An antibody against a Streptomyces DUF4303 protein

A proline sits where a short loop runs into a helix, with acidic residues to either side. It is the most distinctive landmark of this site on the target, a DUF4303 domain-containing protein from Streptomyces. The binder is an antibody Fv. Every structure and every verdict on binding here is computed, and none has been measured.

Target sequence: MSFDWAGLEQAVQDQLTGFVRRMRAEHPDDRLYAAALHAFHAETGSVIAWPLVGVAGERAVASAAGDRFTPGELRWSPADWPWQLDPGPAEDAWAARLEEAATADGGRRWEPVHARYLRTVVPPCPWARAPAS

Starting design: VH: EVQLQESGPSLVKPSQTLSLTCSVTGDSIIYYYQSWIRKFPGNKLEYMGYIKFNGSTEYHPSLKSRISITRDTSKNQHYLQLSSVTTEDTATYYCANSRMEYWGEGTLVTVSA VL: DIVLTQSPATLSVTPGDSVSLSCRASQSVLKLLHWYQQKSHESPRLLIKYASTLMSGIPSRFSGSGSGTDFTLSINSVETEDFGMYFCQQSFSDLFTFGGGTKLEIK

The predicted pose of the binder on its target:
Amino acid sequence: MSFDWAGLEQAVQDQLTGFVRRMRAEHPDDRLYAAALHAFHAETGSVIAWPLVGVAGERAVASAAGDRFTPGELRWSPADWPWQLDPGPAEDAWAARLEEAATADGGRRWEPVHARYLRTVVPPCPWARAPAS
Amino acid sequence: EVQLQESGPSLVKPSQTLSLTCSVTGDSIIYYYQSWIRKFPGNKLEYMGYIKFNGSTEYHPSLKSRISITRDTSKNQHYLQLSSVTTEDTATYYCANSRMEYWGEGTLVTVSA
Amino acid sequence: DIVLTQSPATLSVTPGDSVSLSCRASQSVLKLLHWYQQKSHESPRLLIKYASTLMSGIPSRFSGSGSGTDFTLSINSVETEDFGMYFCQQSFSDLFTFGGGTKLEIK
């Protein structure tokens, strides 16, 4: 009945590294400087959705900013980065199992499970933990 | 405002290879996988398989020897090939995104001598 | 393979009736069960994802419930635009599968 936190952590790392590798392969002329999970806020106390992954390249972010914003305005805003990956079936299954664990015991498990989830998916410095370019 | 559109021949002869293209517009999100689905006469849906963001594929076991899903990311297209077709492959073919929120319009492919 | 069994195969109803459509999975799919509507000459349209989450733009008369193996799509006060085919689909396994469908038709 204990939740597989090590498996969850591995799933996060596999998703991040897989998407970074794809973006390097598809955009060899760009310098990737960040990768982050985002949009992982729970809805009202009973729903967990697996987050999106964003990857930032120097050229891609500058191009997305255009004339309306400076590249600095978008540099550390994952939701606004041009390269985004939605979750897949494996991630959806992890989110479903996590939600089940968090809503167990009449909802008393929500806060401790959700807090552990955030610690597992939000490292202290997401950029510092990304693979070297 | 994502749009998916299938294209390819509407008539294929038995034993030939069915080849379809899915073109995707209006979205900057990289979908985890891109899917092919078909609907037979009689309203039965079959999930044929997908190609993941990393290029790997998963196929329906009954099709595994005959199916190939590939992509060209520079054109934002993905492709279905189904070899050695028979009249039982007559169906409307759809492409869809990973969550199947967005589907193409579908294309009827008839397999007939 | 995870088999999804939908029942009934056909529901004949008058507009204004409330109905429930059943989908049973051959093994637990957790909440990874989704409902689609397909009207004549249209592509399938996702109504409900993850058993109970109503998609944006879908009328509130549609609702979904269940988890594990037994799932229900409910339509409160059927409207004429609701007639057509309804399919369930699981995304728990690497091989997604659809149910056989329920035809909702006018009595």
């Amino acid at each position: 009945m204990s939740f597989d936190w090590a498996g969850l952590e591995q799933a996060v790392q596999d998703q991040l590294t897989g998407f970074v590798r794809r973006m390097r392969a598809e955009h060899p002329d760009d310098r990737l400087y960040a990768a982050a999970l985002h949009a992982f806020h729970a809805e009202t106390g009973s729903v967990i959705a697996w987050p999106l992954v964003g990857v930032a390249g120097e050229r891609a972010v500058a191009s997305a900013a255009g004339d309306r914003f400076t590249p600095g305005e978008l540099r550390w805003s994952p939701a606004d980065w041009p390269w985004q990956l939605d979750p897949g079936p494996a991630e959806d299954a992890w989110a479903a199992r996590l939600e089940e664990a968090a809503t167990a015991d009449g909802g008393r498990r929500w806060e401790p499970v959700h807090a552990r989830y955030l610690r597992t998916v939000v490292p202290p410095c997401p950029w510092a933990r990304a693979p070297a370019s | 405002e994502v749009q998916l559109q299938e294209s390819g021949p509407s008539l294929v002869k038995p034993s030939q290879t069915l080849s379809l293209t899915c073109s995707v517009t209006g979205d900057s999100i990289i979908y985890y996988y891109q899917s092919w689905i078909r609907k037979f006469p009689g309203n039965k849906l079959e999930y044929m398989g997908y190609i993941k963001f990393n290029g790997s594929t998963e196929y329906h076991p009954s099709l595994k020897s005959r199916i190939s899903i590939t992509r060209d990311t520079s054109k934002n297209q993905h492709y279905l090939q189904l070899s050695s077709v028979t009249t039982e492959d007559t169906a409307t073919y759809y492409c869809a995104n990973s969550r199947m929120e967005y589907w193409g319009e579908g294309t009827l492919v008839t397999v007939s001598a | 393979d995870i088999v999804l069994t939908q029942s009934p195969a056909t529901l004949s109803v008058t507009p204004g009736d409330s109905v429930s459509l059943s989908c049973r999975a051959s093994q637990s799919v957790l909440k990874l069960l989704h409902w689609y509507q397909q009207k004549s000459h249209e592509s399938p349209r996702l109504l409900i994802k993850y058993a109970s989450t109503l998609m944006s733009g879908i009328p509130s008369r549609f609702s979904g419930s269940g988890s594990g193996t037994d799932f229900t799509l409910s339509i409160n006060s059927v409207e004429t635009e609701d007639f057509g085919m309804y399919f369930c689909q699981q995304s728990f396994s690497d091989l997604f599968t659809f149910g056989g469908g329920t035809k909702l038709e006018i009595k």

Binder residues carry H: for the heavy chain or L: for the light chain, while target residues, such as that proline, P89, have no prefix. Numbering runs sequentially along each chain, not by an antibody scheme. Each trial starts from the best design so far and is compared with it.

What does F to W at position L:96 do? This CDR-L3 phenylalanine rests against P89. The replacement is predicted to destabilize the complex greatly, so phenylalanine stays. The variant has no reliable modelled pose, but the larger ring may not fit beside the proline.

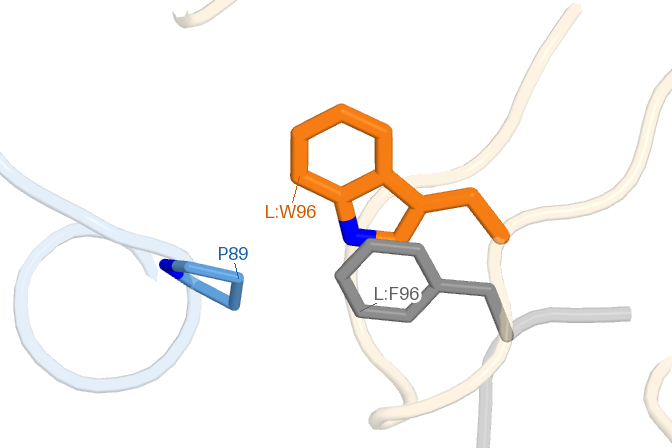
F to W at position L:96 beside P89, with the old side chain gray, the new one orange and the target blue. Only one of the repeated predictions is pictured each time, with dashes for its possible hydrogen bonds; a bond that most other predictions lack is treated as absent in the text.

What about Y to H at position H:31 together with R to W at position H:99? The tyrosine grazes L85 and D86, while the arginine lies against P87 and forms a salt bridge with D92. The pair ranks far worse and is dropped. No dependable pose emerges, and the two effects cannot be separated.

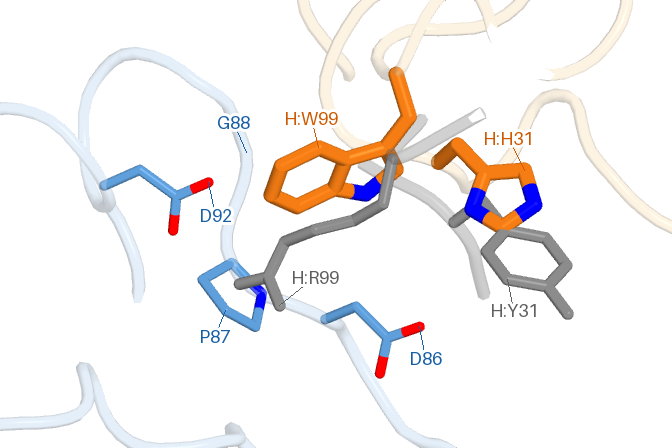
R to W at position H:99 and Y to H at position H:31, with D86, P87, G88 and D92.

How does R to S at position H:99 fare, given that arginine's contacts with P87 and D92? Predicted affinity is about the same, and arginine is retained. Serine only brushes D86, which suggests that the salt bridge is dispensable in this design.

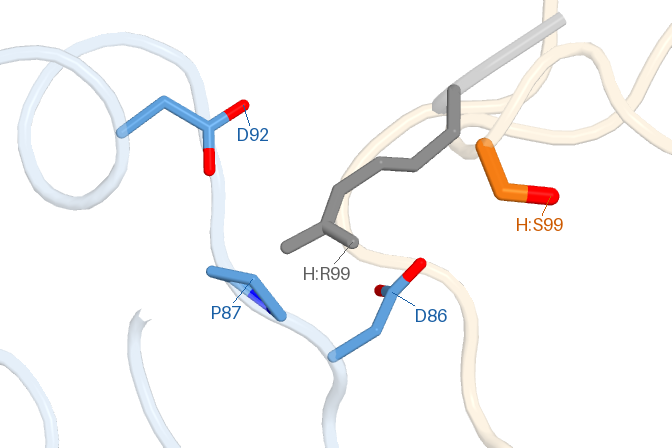
R to S at position H:99, with D86, P87 and D92.

And R to L at position H:99, replacing the same partner of P87 and D92? This is predicted to be very harmful and is discarded. There is no trustworthy pose to inspect. Since serine is tolerated, the likely trouble is a hydrophobic side chain near the target's aspartates, which would fit the tryptophan variant too.

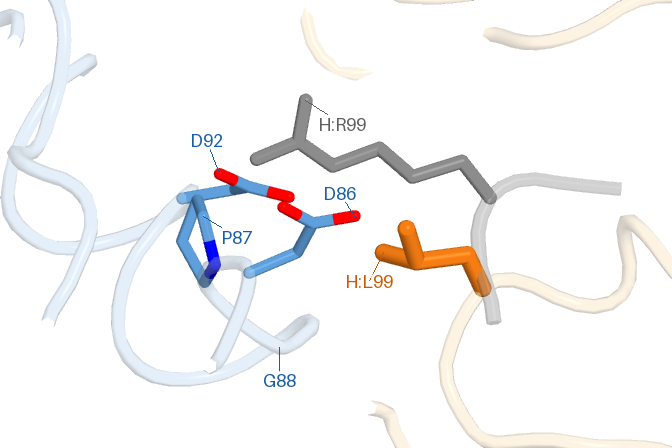
R to L at position H:99, with D86, P87, G88 and D92.

What follows from Y to F at position L:50? This CDR-L2 tyrosine leans on D92 and hydrogen bonds to it. The replacement is predicted to stabilize the complex and is carried forward. The ring still meets D92 without the hydrogen bond, and H:Y32 loses contact with E91. These losses do not explain the gain, though the hydroxyl may have cost more to strip of water than its bond repaid.

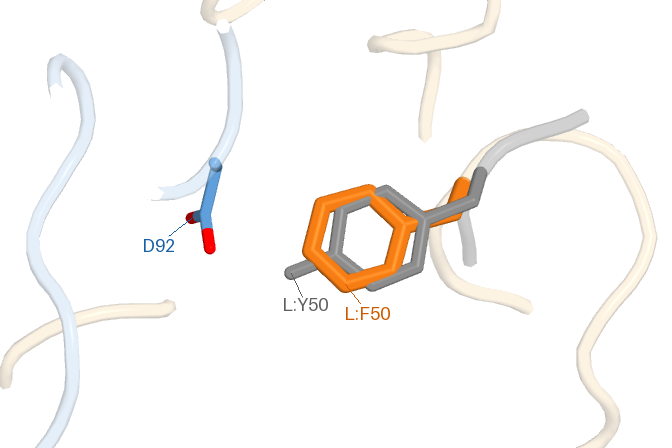
Y to F at position L:50, beside D92.

What happens with Y to R at position H:31 plus S to Y at position H:98? Both old residues skim D86, and the tyrosine also grazes R22 and L85. Predicted affinity is higher, and both replacements are kept. H:R31 lies against Q84 and D86, making a salt bridge and a backbone-to-backbone hydrogen bond with the latter. H:Y98 covers G88, P89 and D92 and hydrogen bonds to D92. Elsewhere, H:I30 gains contact with E26, H:Y50 with P89 and H:F53 with R22. Charge pairing and broader packing are both plausible causes, but neither replacement can be credited alone.

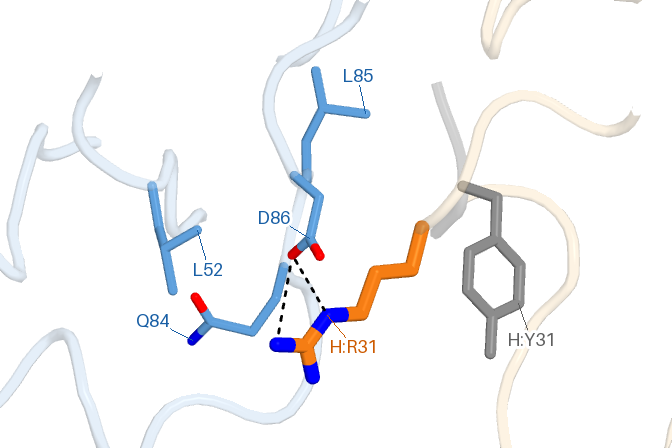
Y to R at position H:31, with L52, Q84, L85 and D86.

Where do Y to I at position H:98 and L to V at position L:32 lead? The tyrosine spans G88, P89 and D92, and the leucine sits against D92, A93 and A96. The variant ranks worse and is set aside. Isoleucine retains only the P89 contact, and valine hardly reaches D92 and A96. Thinner packing at either position probably outweighs new contacts of H:I30 with R22 and L:F92 with A93, as well as H:E101 no longer lying near the like-charged D86.

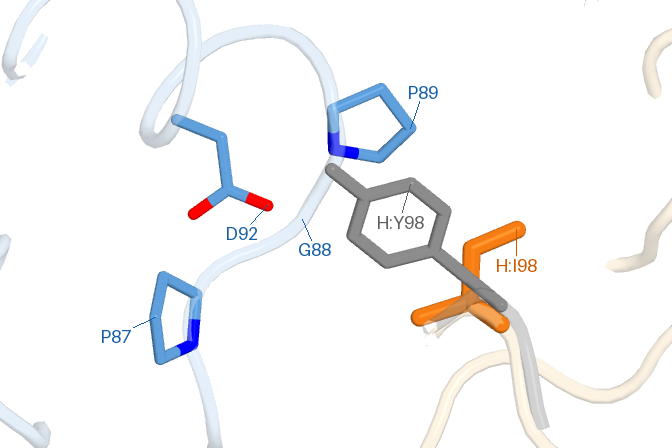
Y to I at position H:98, with P87, G88, P89 and D92.

What is the effect of Y to F at position H:33, where tyrosine lies over G88 and P89? It is predicted to be harmless but no improvement, so tyrosine remains. Phenylalanine makes the same contacts, implying that the hydroxyl adds little.

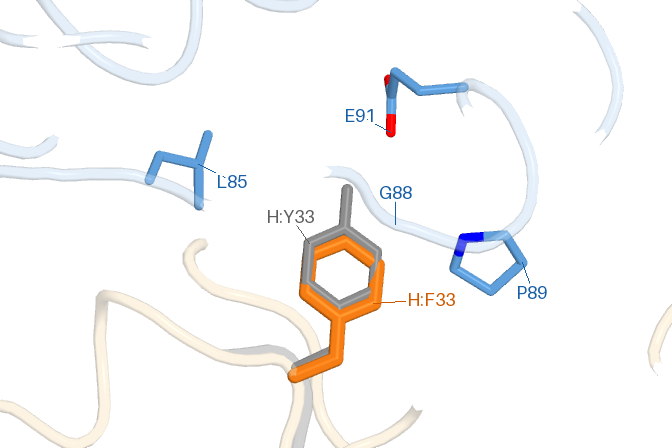
Y to F at position H:33, with L85, G88, P89 and E91.

How about M to G at position H:100? This CDR-H3 methionine has no consistent contact with the target. The replacement is predicted to be helpful and joins the best design so far. Glycine has no consistent contact either, so the interface offers no explanation. It might let the loop settle more comfortably around H:Y98 and H:R99.

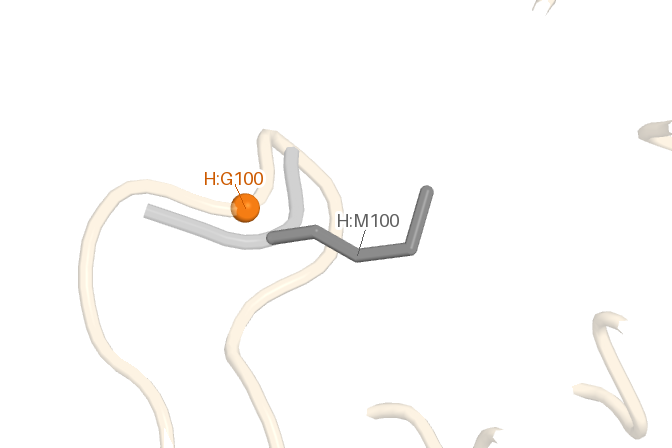
M to G at position H:100, with no target residue near enough to draw.

What comes of N to G at position H:54 combined with F to S at position L:50? The asparagine brushes R22, and the phenylalanine presses on D92. Predicted affinity is far lower, and neither is adopted. Glycine still grazes R22, but serine has no lasting hold on the target, although H:Y98 gains hydrogen bonds to the backbone of P87 and G88. The lost ring is the likelier cause, though this trial alone cannot show that.

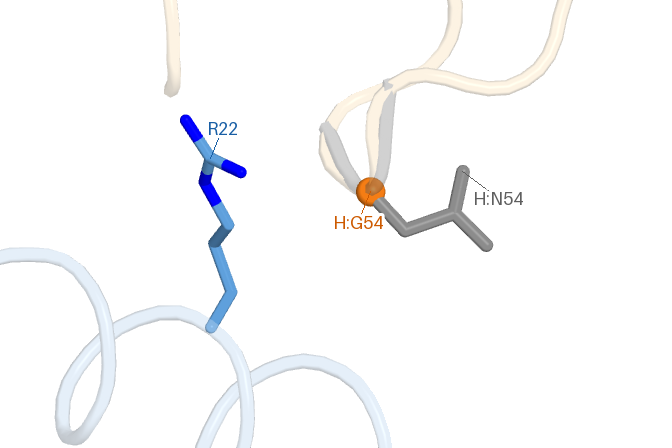
N to G at position H:54, beside R22.

How does L to I at position L:30 compare? The leucine contacts A96 and R97 on the target helix. The ranking is essentially unchanged, and leucine stays. Isoleucine holds both contacts and adds E100, so a wider reach need not mean a better design.

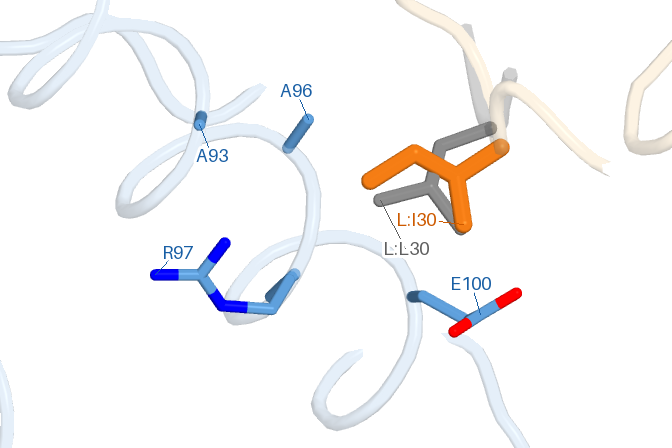
L to I at position L:30, with A93, A96, R97 and E100.

What does L to E at position L:32 bring, where leucine nestles against D92, A93 and A96? It is predicted to destabilize the complex severely and is rejected. The pose is uncertain, but a carboxylate would probably repel D92 and suit the two alanines poorly.

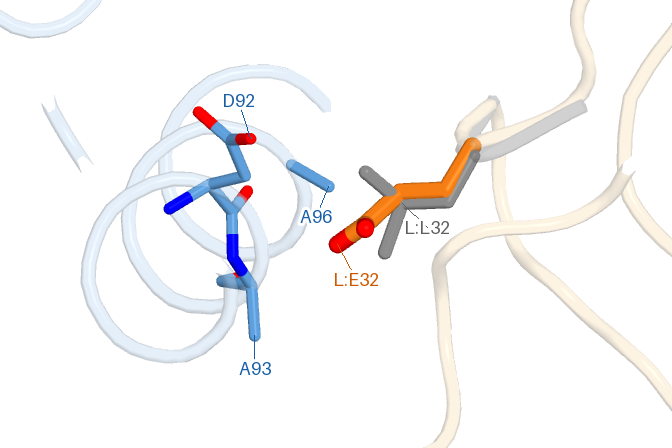
L to E at position L:32, with D92, A93 and A96.

What if Y to R at position H:98 accompanies L to S at position L:32? The tyrosine covers G88 and P89, the leucine covers A93 and A96, and both meet D92. This combination ranks far worse and is not kept. No convincing pose is found. Losing ring packing, leucine packing or both could be responsible.

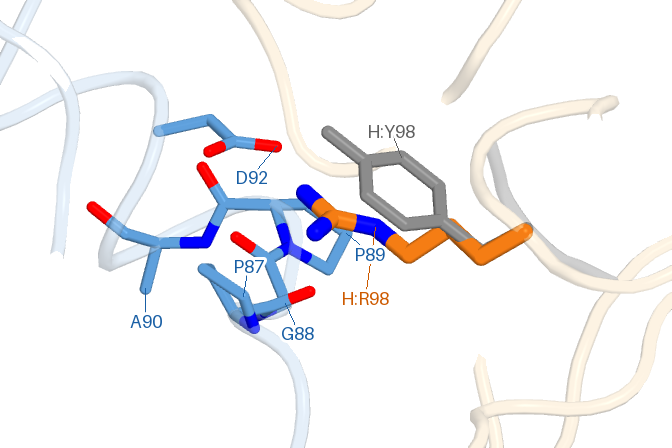
Y to R at position H:98, laid onto the earlier design's pose, with P87, G88, P89, A90 and D92.

How do Y to N at position H:33 and L to I at position L:30 work together? The tyrosine touches G88 and P89, and the leucine A96 and R97. Predicted affinity holds about level, leaving the best design so far unchanged. Asparagine only skims G88 and P89, while isoleucine again adds E100. R22 loses its packing with H:F53 but gains contact with H:I30 and a backbone hydrogen bond with H:N54. The ring at H:33 appears dispensable, at least in this combination.

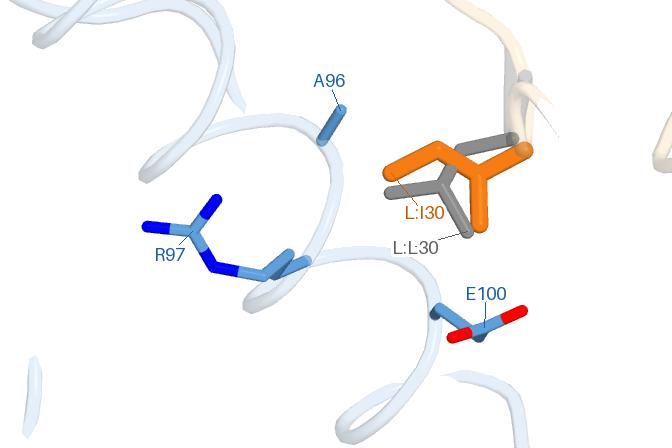
L to I at position L:30, with A96, R97 and E100.

What about L to K at position L:32, putting a positive charge where leucine meets D92, A93 and A96? Predicted affinity is much lower, so leucine is retained. The variant cannot be placed reliably. Lysine could in principle pair with D92, but the poor showing of both charges suggests that this spot needs a nonpolar fit.

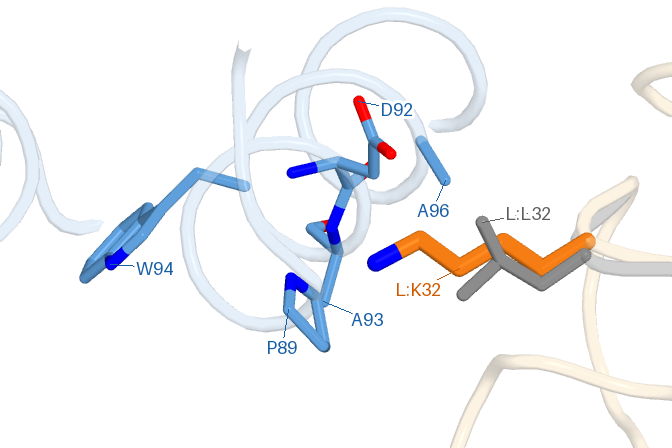
L to K at position L:32, laid onto the earlier design's pose, with P89, D92, A93, W94 and A96.

What results from F to V at position H:53? This CDR-H2 ring lies across G18, F19, R22 and L85. The replacement is predicted to be harmful and is left out. Valine touches R22 and L85 and makes a backbone hydrogen bond with R22, but misses G18 and F19. H:I30 and H:T73 also stop packing against E26, as does H:Y50 against P89. Valine seems too small to bridge the target's helix and strand as fully.

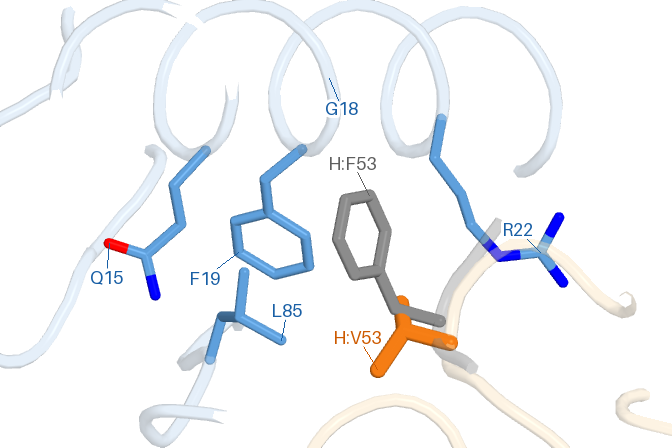
F to V at position H:53, with Q15, G18, F19, R22 and L85.

What does N to G at position H:54 do by itself, where asparagine just brushes R22? It ranks about the same, and asparagine stays. Glycine makes a backbone hydrogen bond with R22, and H:I30 gains contact with that residue. This points to serine at L:50 as the source of the earlier pair's large drop.

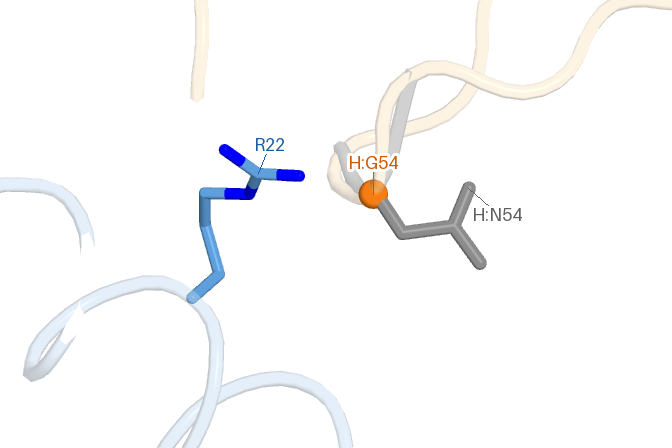
N to G at position H:54, shown with R22.

The overall best design carries Y to F at position L:50, Y to R at position H:31, S to Y at position H:98 and M to G at position H:100. It ranks far better than the start, and its interface is predicted with confidence.

Final design: VH: EVQLQESGPSLVKPSQTLSLTCSVTGDSIIRYYQSWIRKFPGNKLEYMGYIKFNGSTEYHPSLKSRISITRDTSKNQHYLQLSSVTTEDTATYYCANYRGEYWGEGTLVTVSA VL: DIVLTQSPATLSVTPGDSVSLSCRASQSVLKLLHWYQQKSHESPRLLIKFASTLMSGIPSRFSGSGSGTDFTLSINSVETEDFGMYFCQQSFSDLFTFGGGTKLEIK

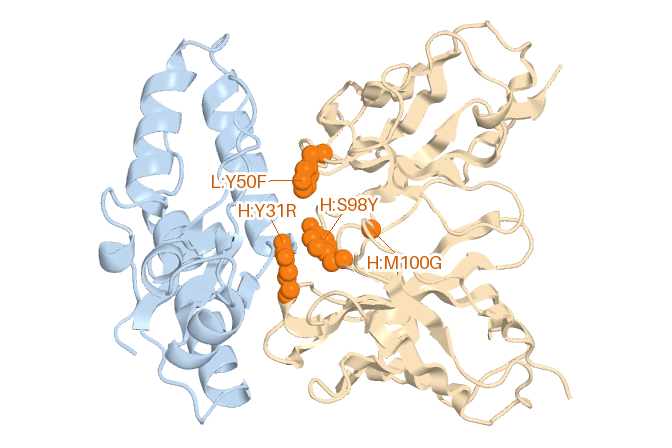
The whole final complex, with the target pale blue, the binder pale orange and side chains that differ from the start as orange spheres.

The predictions favor a binder that surrounds P89 and D92 with well-fitted rings and nonpolar side chains: phenylalanine at L:96 and L:50, and leucine at L:32 reaching along to A93 and A96. They favor arginine at H:31, paired with D86, together with tyrosine at H:98, covering G88, P89 and D92, although that gain belongs to the pair. A further ring at H:53 suits the patch around F19 and L85, and glycine is preferred to methionine at H:100 for reasons the contacts do not reveal.

There is some latitude at L:30, H:33 and H:54, and H:99 accepted serine in place of arginine in the starting design. The predictions argue against either charge at L:32, a bulky hydrophobic residue at H:99, tryptophan at L:96, and small side chains in place of the rings at H:53 and, probably, L:50.